Q: The target is a DUF6894 family protein from Hyphomicrobiales, possibly just one domain: MSRYFFNMVDGISISDPEGREFAGDLDGLRVEAIKDARQLISDAARSGSDISDRRFEICDEQGRLVLIVNFTEALDPEPQRPAVAAVHRR

The starting design is a 92-residue minibinder: MRRRLEEVLERRLERLERRLSRIDPELAEEFARRMFGRLFEYFLERNNADDEEEALREFQRYLSDNFVLLAAMVIRAIRRHRERKRKEEEKQ

Computed backbone of the complex, before any changes:
């Protein structure tokens, strides 16, 4: 279990004041970031602003960058889930 | 355009105030201070600290252009903090 800070960047870094505890892997963290970015993009669009050129720079408690998520990834209709493994067995 | 943005800001501020009265007004001020305090330093560095008046104008313009977004980030951070504290109380 670690805490991650979803800092929003557009030339300047807007610090996440609380962070978020998260126990999953980086794929799951990426999914969370895309959800947050969609929410922010939606809120900004209602106010007439386009923030799709921004990104999250996600840092751990030591301030180390662990993941970058561009907001354009939240607009892309391309599937974001990993392919479900075919565990058929027979 | 400005009138619509100001209306949205007023709605968000009212919702924030209601949530703050339930949680902790000092916490909301601290979260806002963490987010906004580094912005002015950025604009000073961008202007090489030579023109504080221009840095202040750019900072104020940035806040005006982005206030709804920044307010949304603060509100979400406060919700997350409250949920975390509730879970900690259940463990005690």
């Amino acid at each position: 279990m670690s805490r991650y800070f979803f800092n929003m960047v557009d030339g300047i870094s807007i610090s996440d004041p609380e962070g978020r505890e998260f126990a999953g892997d980086l794929d799951g963290l990426r999914v969370e970031a895309i959800k947050d970015a969609r929410q922010l993009i939606s809120d900004a669009a209602r106010s007439g602003s386009d923030i799709s050129d921004r990104r999250f720079e996600i840092c751990d408690e030591q301030g180390r960058l662990v993941l970058i998520v561009n907001f354009t990834e939240a607009l892309d209709p391309e599937p974001q889930r990993p392919a479900v493994a075919a565990v058929h067995r027979r | 355009m400005r009138r619509r943005l100001e209306e949205v800001l007023e709605r968000r501020l009212e919702r924030l105030e209601r949530r703050l009265s339930r949680i902790d007004p000092e916490l909301a001020e601290e979260f806002a201070r963490r987010m906004f305090g580094r912005l002015f330093e950025y604009f000073l560095e961008r202007n090489n600290a030579d023109d504080e008046e221009e840095a202040l104008r750019e900072f104020q313009r940035y806040l005006s252009d982005n206030f709804v977004l920044l307010a949304a980030m603060v509100i979400r951070a406060i919700r997350r903090h409250r949920e975390r504290k509730r879970k900690e109380e259940e463990k005690q």

Where do they meet?

A: The binder's second and third helices lie against a target loop running from Ile12 to Gly19, the neighbouring strand residues Met8 and Arg20, and a helix carrying Leu40. Every structure and effect here comes from comparing computer predictions of the interface, not from measurement.

Q: Is binding diminished with lysine in place of Leu70 and serine in place of Arg84?

A: Yes, predicted binding falls sharply, and the variant has no reliable pose. Leu70 rested against the target's Ile14, and Arg84 paired with its Glu18. Burying a charge or losing that salt bridge could be responsible.

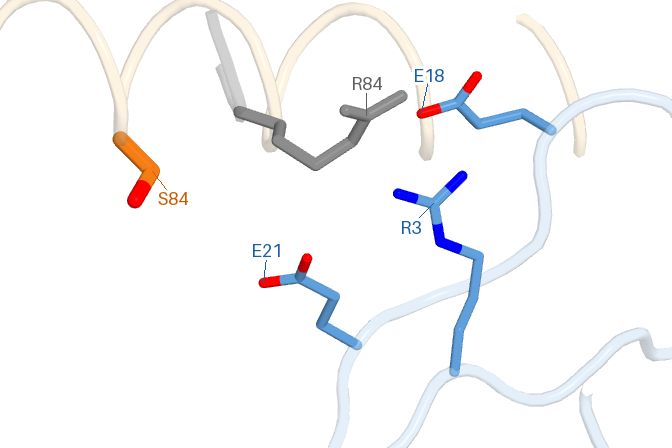
Serine in place of Arg84, overlaid on the earlier pose, with the old side chain gray, the new one orange, and target Arg3, Glu18 and Glu21 blue. In every panel, a dashed line is a polar contact in that particular model; the discussion ignores those that don't recur across predictions.

Q: With isoleucine in place of both Leu39 and Leu69, does the variant retain less affinity than the starting design?

A: No, it is predicted to hold more, and becomes the best design so far. Position 39 keeps target Ile12 but leaves Ile14. Position 69 keeps target Met8 and Ile51 while trading Leu40 for Asp43 and Ala44. Branching nearer the backbone may fit better, though neither change is tested alone.

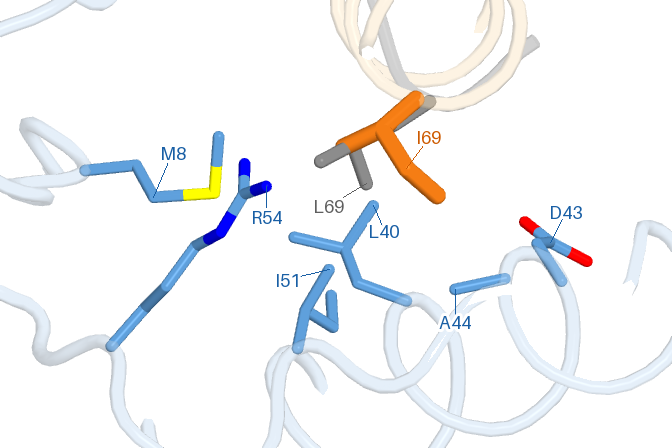
Isoleucine in place of Leu69, among target Met8, Leu40, Asp43, Ala44 and Ile51.

Q: For tighter binding, is a variant with leucine in place of Ile69 and arginine in place of Leu70 worth synthesizing?

A: No, it is expected to bind far worse and cannot be placed with confidence. Leucine at 69 was tolerated at the start, so suspicion falls on position 70, where a charge again replaces a hydrophobic contact with target Ile14.

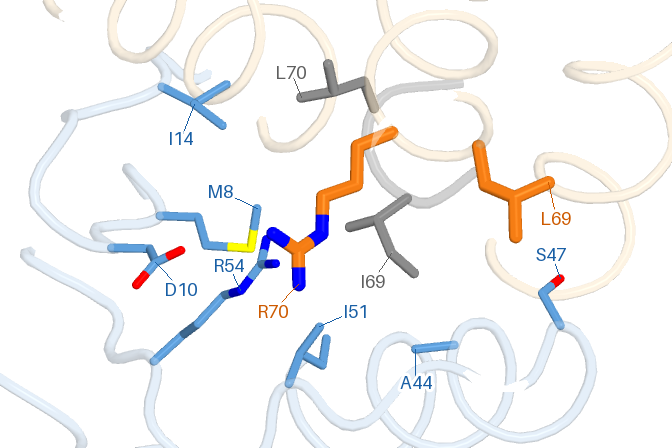
Leucine in place of Ile69 and arginine in place of Leu70, overlaid on the earlier pose near target Met8, Ile14 and Ile51.

Q: Does leucine in place of Phe31, with methionine in place of Arg76, outperform the best design so far?

A: No, it underperforms badly in the prediction, leaving its position uncertain. Phe31 covered target Pro17 and Glu18, and Arg76 hydrogen-bonded to target Gln39. Leucine lacks the flat ring and methionine the hydrogen-bond donors, so either could matter.

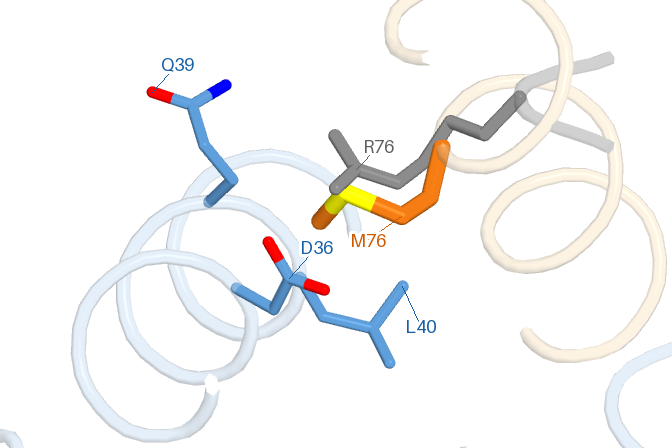
Methionine in place of Arg76, near target Asp36, Gln39 and Leu40.

Q: How do valine in place of Ile39 and alanine in place of Arg80 affect recognition of the target?

A: Predicted recognition is essentially the same, and neither is kept. Valine still reaches target Ile12. Alanine gives up packing against target Arg20 but also removes a repulsion between like charges, and these may cancel. The binder's Arg76 also loses its bond to target Gln39.

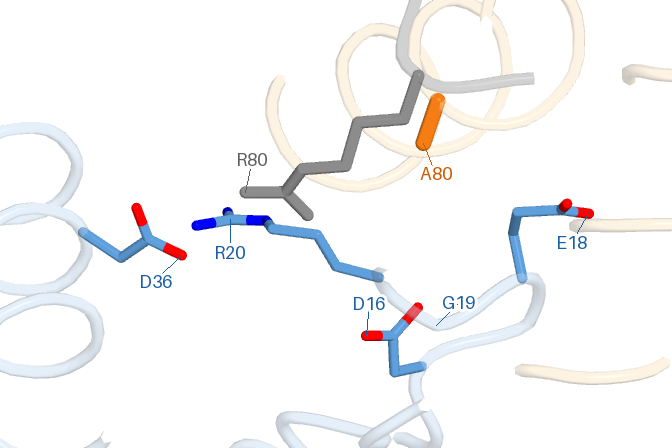
Alanine in place of Arg80, near target Glu18, Gly19 and Arg20.

Q: Is binding diminished with asparagine in place of Arg34, lysine in place of Asn66, alanine in place of Ile69 and leucine in place of Ala77?

A: Yes, predicted binding is greatly diminished, with no dependable pose. Arg34 hydrogen-bonded to the backbone of target Pro17, and Asn66 to target Arg54. Ile69 filled space by target Met8 and Ile51, while little Ala77 sat against Pro17. Too much changes to single out a cause.

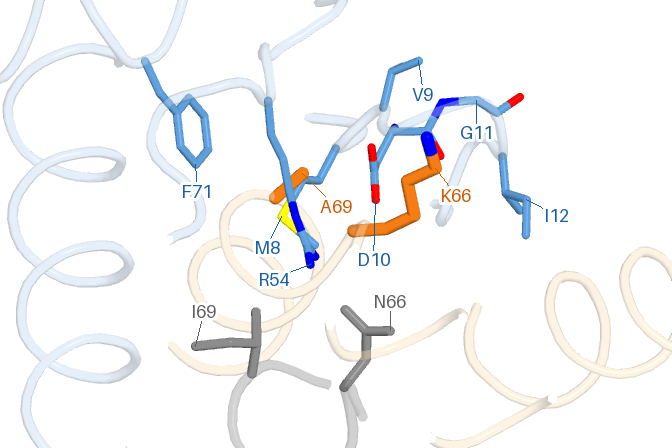
Alanine in place of Ile69 and lysine in place of Asn66, overlaid on the earlier pose near target Met8, Ile12 and Arg54.

Q: Does a variant with lysine in place of Arg12 and isoleucine in place of Ala72 retain less affinity?

A: Yes, far less is predicted, and no convincing complex forms. The binder's Arg12 had no steady contact, whereas Ala72 grazed target Leu40 and Asp43. Isoleucine may be too bulky for that gap.

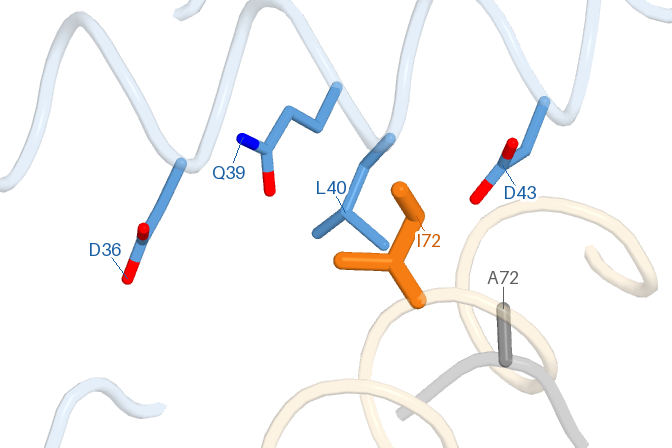
Isoleucine in place of Ala72, overlaid on the earlier pose near target Leu40 and Asp43.

Q: Does glutamine in place of Tyr42, with arginine in place of His81, outperform the best design so far?

A: Yes, by a wide predicted margin, and both are carried forward. Glutamine keeps the contact with target Ile12 and adds packing and a backbone hydrogen bond at Ser13. Arginine turns a hydrogen bond with target Glu18 into a salt bridge. Either could explain the gain, which comes despite Ile69 losing touch with target Asp43.

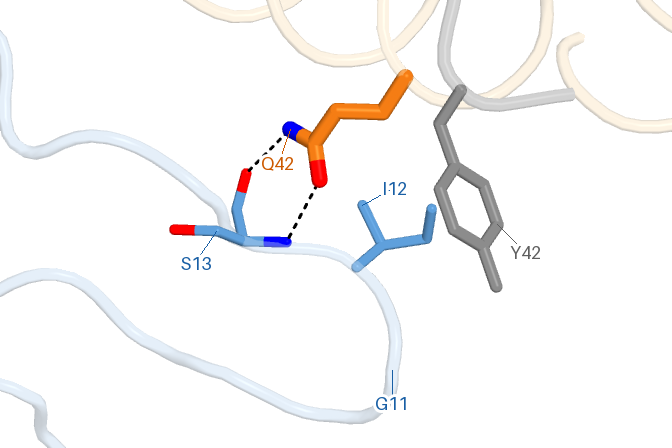
Glutamine in place of Tyr42, beside target Gly11, Ile12 and Ser13.

Q: What happens to recognition with arginine in place of both Met73 and Ile75, lysine in place of Arg76 and alanine in place of Lys91?

A: Modelled recognition suffers greatly. Position 73 exchanges packing against target Met8 and Ile14 for a backbone hydrogen bond to Phe6, probably poor compensation for burying a charge. Position 76 leaves target Gln39 and Leu40 to pair with Asp36. Arg75 only brushes target Asp43, and position 91 makes no lasting contact.

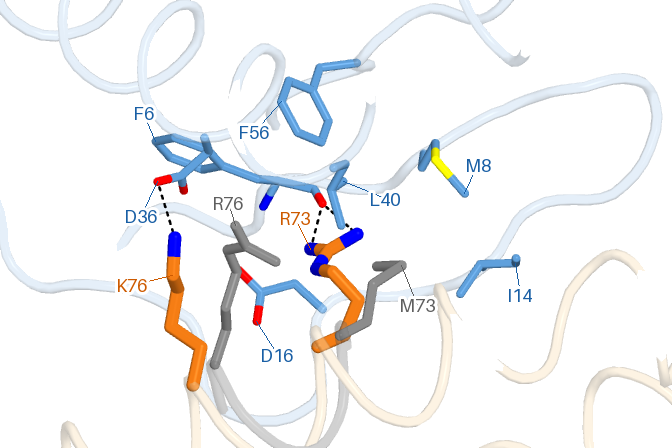
Arginine in place of Met73 and lysine in place of Arg76, near target Phe6, Met8, Ile14 and Asp36.

Q: Is binding diminished with histidine in place of Arg19, isoleucine in place of both Arg46 and Arg84, and lysine in place of Ala72?

A: Yes, the computed loss is large. Ile84 cannot keep the salt bridge to target Glu18, a plausible cause. Lys72 reaches target Asp43 but adds bulk in what may be a tight spot. The binder's Arg19 and Arg46 had only glancing contacts.

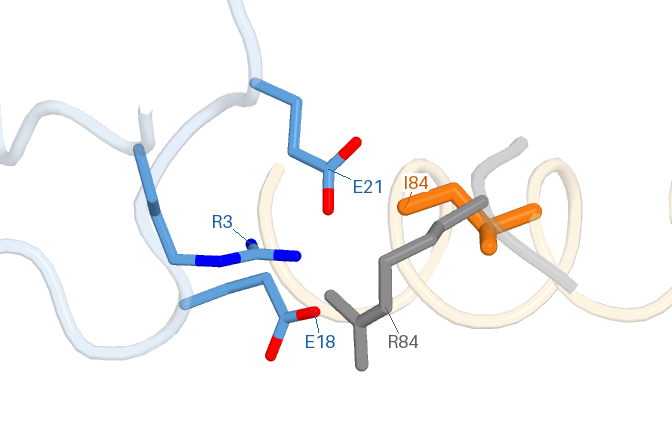
Isoleucine in place of Arg84, near target Arg3, Glu18 and Glu21.

Q: Is less affinity retained with lysine in place of Arg46, aspartate in place of Val68, isoleucine in place of Leu70 and threonine in place of Ala72?

A: No, predicted affinity rises, and all four are kept. Ile70 preserves the hydrophobic contact with target Ile14, Thr72 still skims target Leu40 and Asp43, Asp68 eases off target Ser47, and Lys46 has no steady partner. The binder's Arg80 trades a salt bridge with target Asp36 for a backbone hydrogen bond to Gly19. These shifts do not clearly explain the gain.

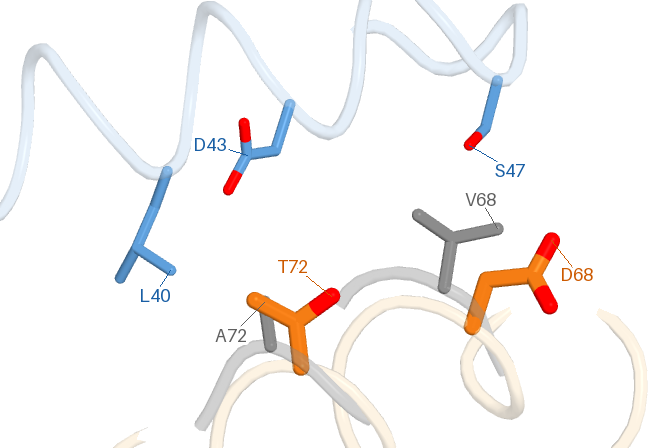
Aspartate in place of Val68 and threonine in place of Ala72, near target Leu40, Asp43 and Ser47.

Q: Is asparagine in place of Arg38, with lysine in place of Arg76, worth synthesizing for tighter binding?

A: Probably not; predicted binding looks unchanged, so neither is adopted. Position 38 only grazes target Ser15 either way. Lys76 keeps the hydrogen bond to target Gln39 without arginine's packing or its salt bridge to Asp43, suggesting those extras are dispensable.

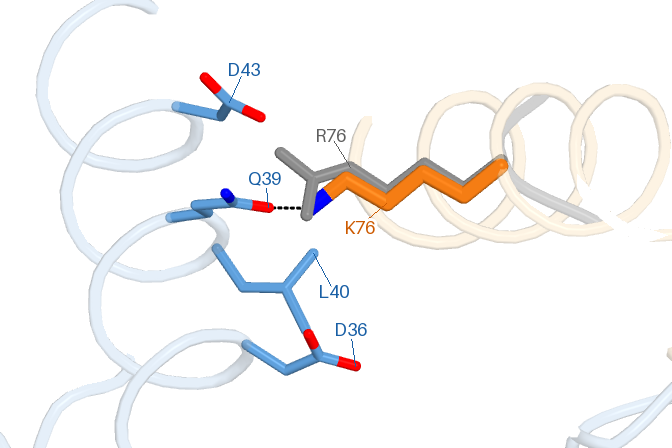
Lysine in place of Arg76, near target Gln39, Leu40 and Asp43.

Q: Does serine in place of Phe43, with methionine in place of Ile69, outperform the best design so far?

A: No, it is predicted to underperform severely. Serine nearly loses the contact that the ring made with target Ile12, and Arg34 stops packing against target Pro17. Met69 keeps target Met8 and Ile51 and adds Leu40, so the missing ring seems the likelier cause.

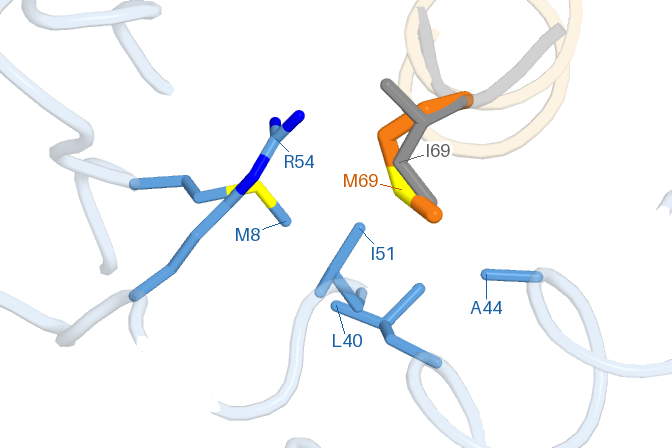
Methionine in place of Ile69, among target Met8, Leu40 and Ile51.

Q: How does recognition respond to lysine in place of both Arg38 and Arg80, valine in place of Ile69 and leucine in place of Arg76?

A: It suffers heavily in the prediction, with no trustworthy pose. Leucine cannot hydrogen-bond to target Gln39, and valine offers less surface to target Met8 and Ile51. Lys80 might not reproduce arginine's links to target Asp16 and Gly19. Their shares cannot be separated.

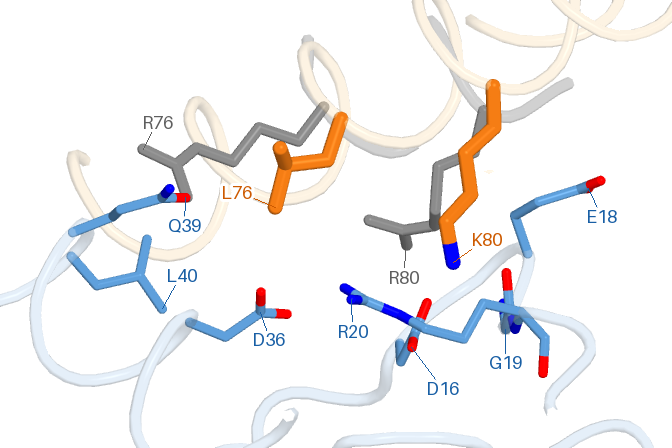
Leucine in place of Arg76 and lysine in place of Arg80, overlaid on the earlier pose near target Asp16, Gly19, Arg20 and Gln39.

Q: Is binding diminished with glutamate in place of Phe31 and leucine in place of Ile69?

A: Yes, predicted binding drops steeply. Leu69 keeps the same partners, but Glu31 hardly reaches target Pro17 and brings a negative charge to a position that lay against target Glu18. Arg34, Ile70 and Arg76 also lose packing. Losing the ring is the more plausible explanation.

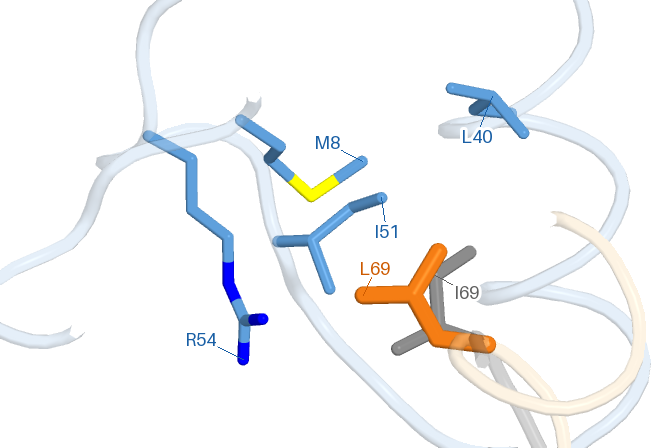
Leucine in place of Ile69, near target Met8 and Ile51.

Q: Does a variant with isoleucine in place of Phe31 and glycine in place of Met35 retain less affinity?

A: Yes, much less is expected. Target Pro17 loses nearly all its packing from both positions, along with the hydrogen bond and packing from the binder's Arg34. Glycine may also loosen the helix.

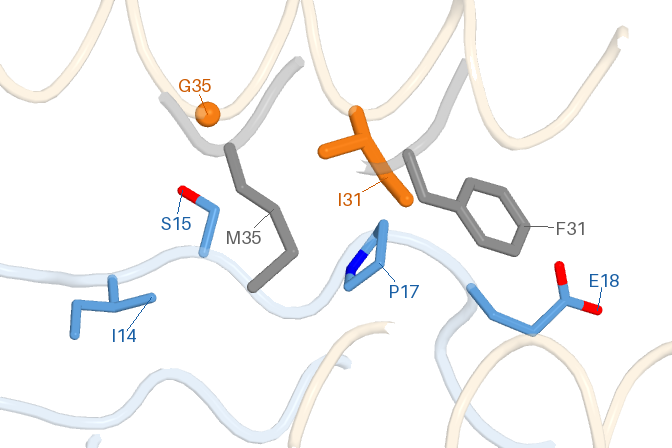
Isoleucine in place of Phe31 and glycine in place of Met35, near target Ile14, Pro17 and Glu18.

Q: Would alanine in place of Tyr62, with asparagine in place of Ala77, be worth synthesizing?

A: No, it is predicted to bind worse. Asn77 gains a backbone hydrogen bond to target Glu18, but Ala62 no longer reaches target Ile12, and Arg76 shifts its salt bridge from target Asp43 to Asp36. The lost aromatic packing may outweigh the new bond.

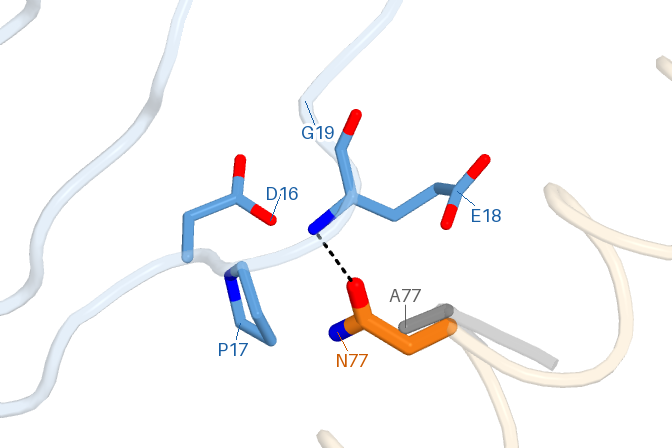
Asparagine in place of Ala77, beside target Pro17 and Glu18.

Q: Does tyrosine in place of Gln42, with lysine in place of Arg84, outperform the best design so far?

A: No, its computed binding is far weaker. Tyrosine forfeits the backbone bond to target Ser13, and lysine pairs with target Glu21 instead of Glu18. This fits a useful role for Gln42, though again it does not change alone.

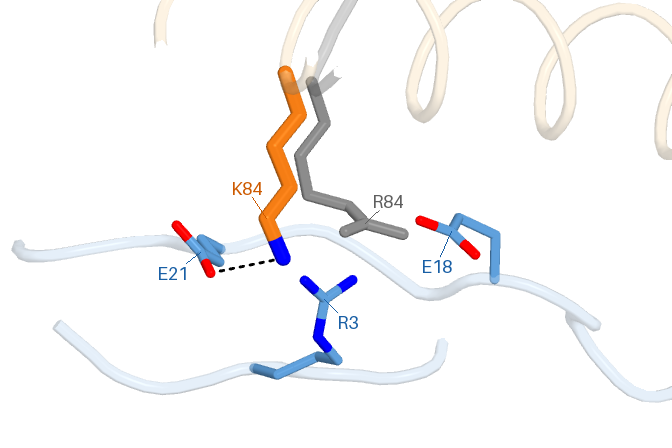
Lysine in place of Arg84, near target Arg3, Glu18 and Glu21.

Q: How is recognition affected by leucine in place of Phe31 and phenylalanine in place of Met73?

A: Predicted recognition suffers. Phe73 keeps target Met8 and Ile14 and adds Asp16, but Leu31 scarcely meets target Pro17. Arg34 also loses its packing there, and Arg76 lets go of target Gln39. Uncovering the proline is again a likely cost.

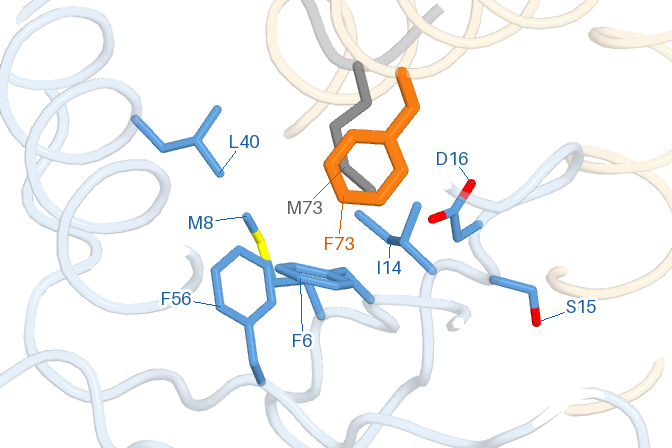
Phenylalanine in place of Met73, among target Met8, Ile14 and Asp16.

Q: Which design comes out best overall?

A: The one combining Ile39, Gln42, Lys46, Asp68, Ile69, Ile70, Thr72 and Arg81. Its interface is confidently modelled, and its predicted binding is far better than at the start.

Its sequence is: MRRRLEEVLERRLERLERRLSRIDPELAEEFARRMFGRIFEQFLEKNNADDEEEALREFQRYLSDNFDIIATMVIRAIRRRRERKRKEEEKQ

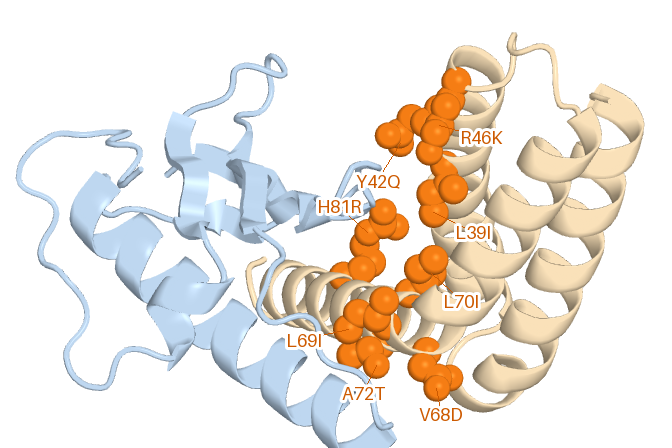
The final complex, with the target pale blue, the binder pale orange and side chains that differ from the start as orange spheres.

Q: What does this target want from a binder?

A: The predictions favor hydrophobic cover along the target's loop: Phe31, Met35 and Ala77 around its Pro17; Ile39, Phe43 and Tyr62 around its Ile12; and Ile69, Ile70 and Met73 across its Met8, Ile14 and Ile51. Around that core they favor hydrogen-bond donors, with Arg34 and Gln42 reaching the loop's backbone, Asn66 bonding to target Arg54, and arginine or lysine at 76 reaching target Gln39. Arginines at 81 and 84 supply positive charge for target Glu18.

They disfavor charges at binder positions 70 and 73, loss of the rings at 31, 43 and 62, hydrophobic replacements at 76, large side chains at 72 and replacement of Arg84. Since every variant combines changes, each of these preferences remains an inference.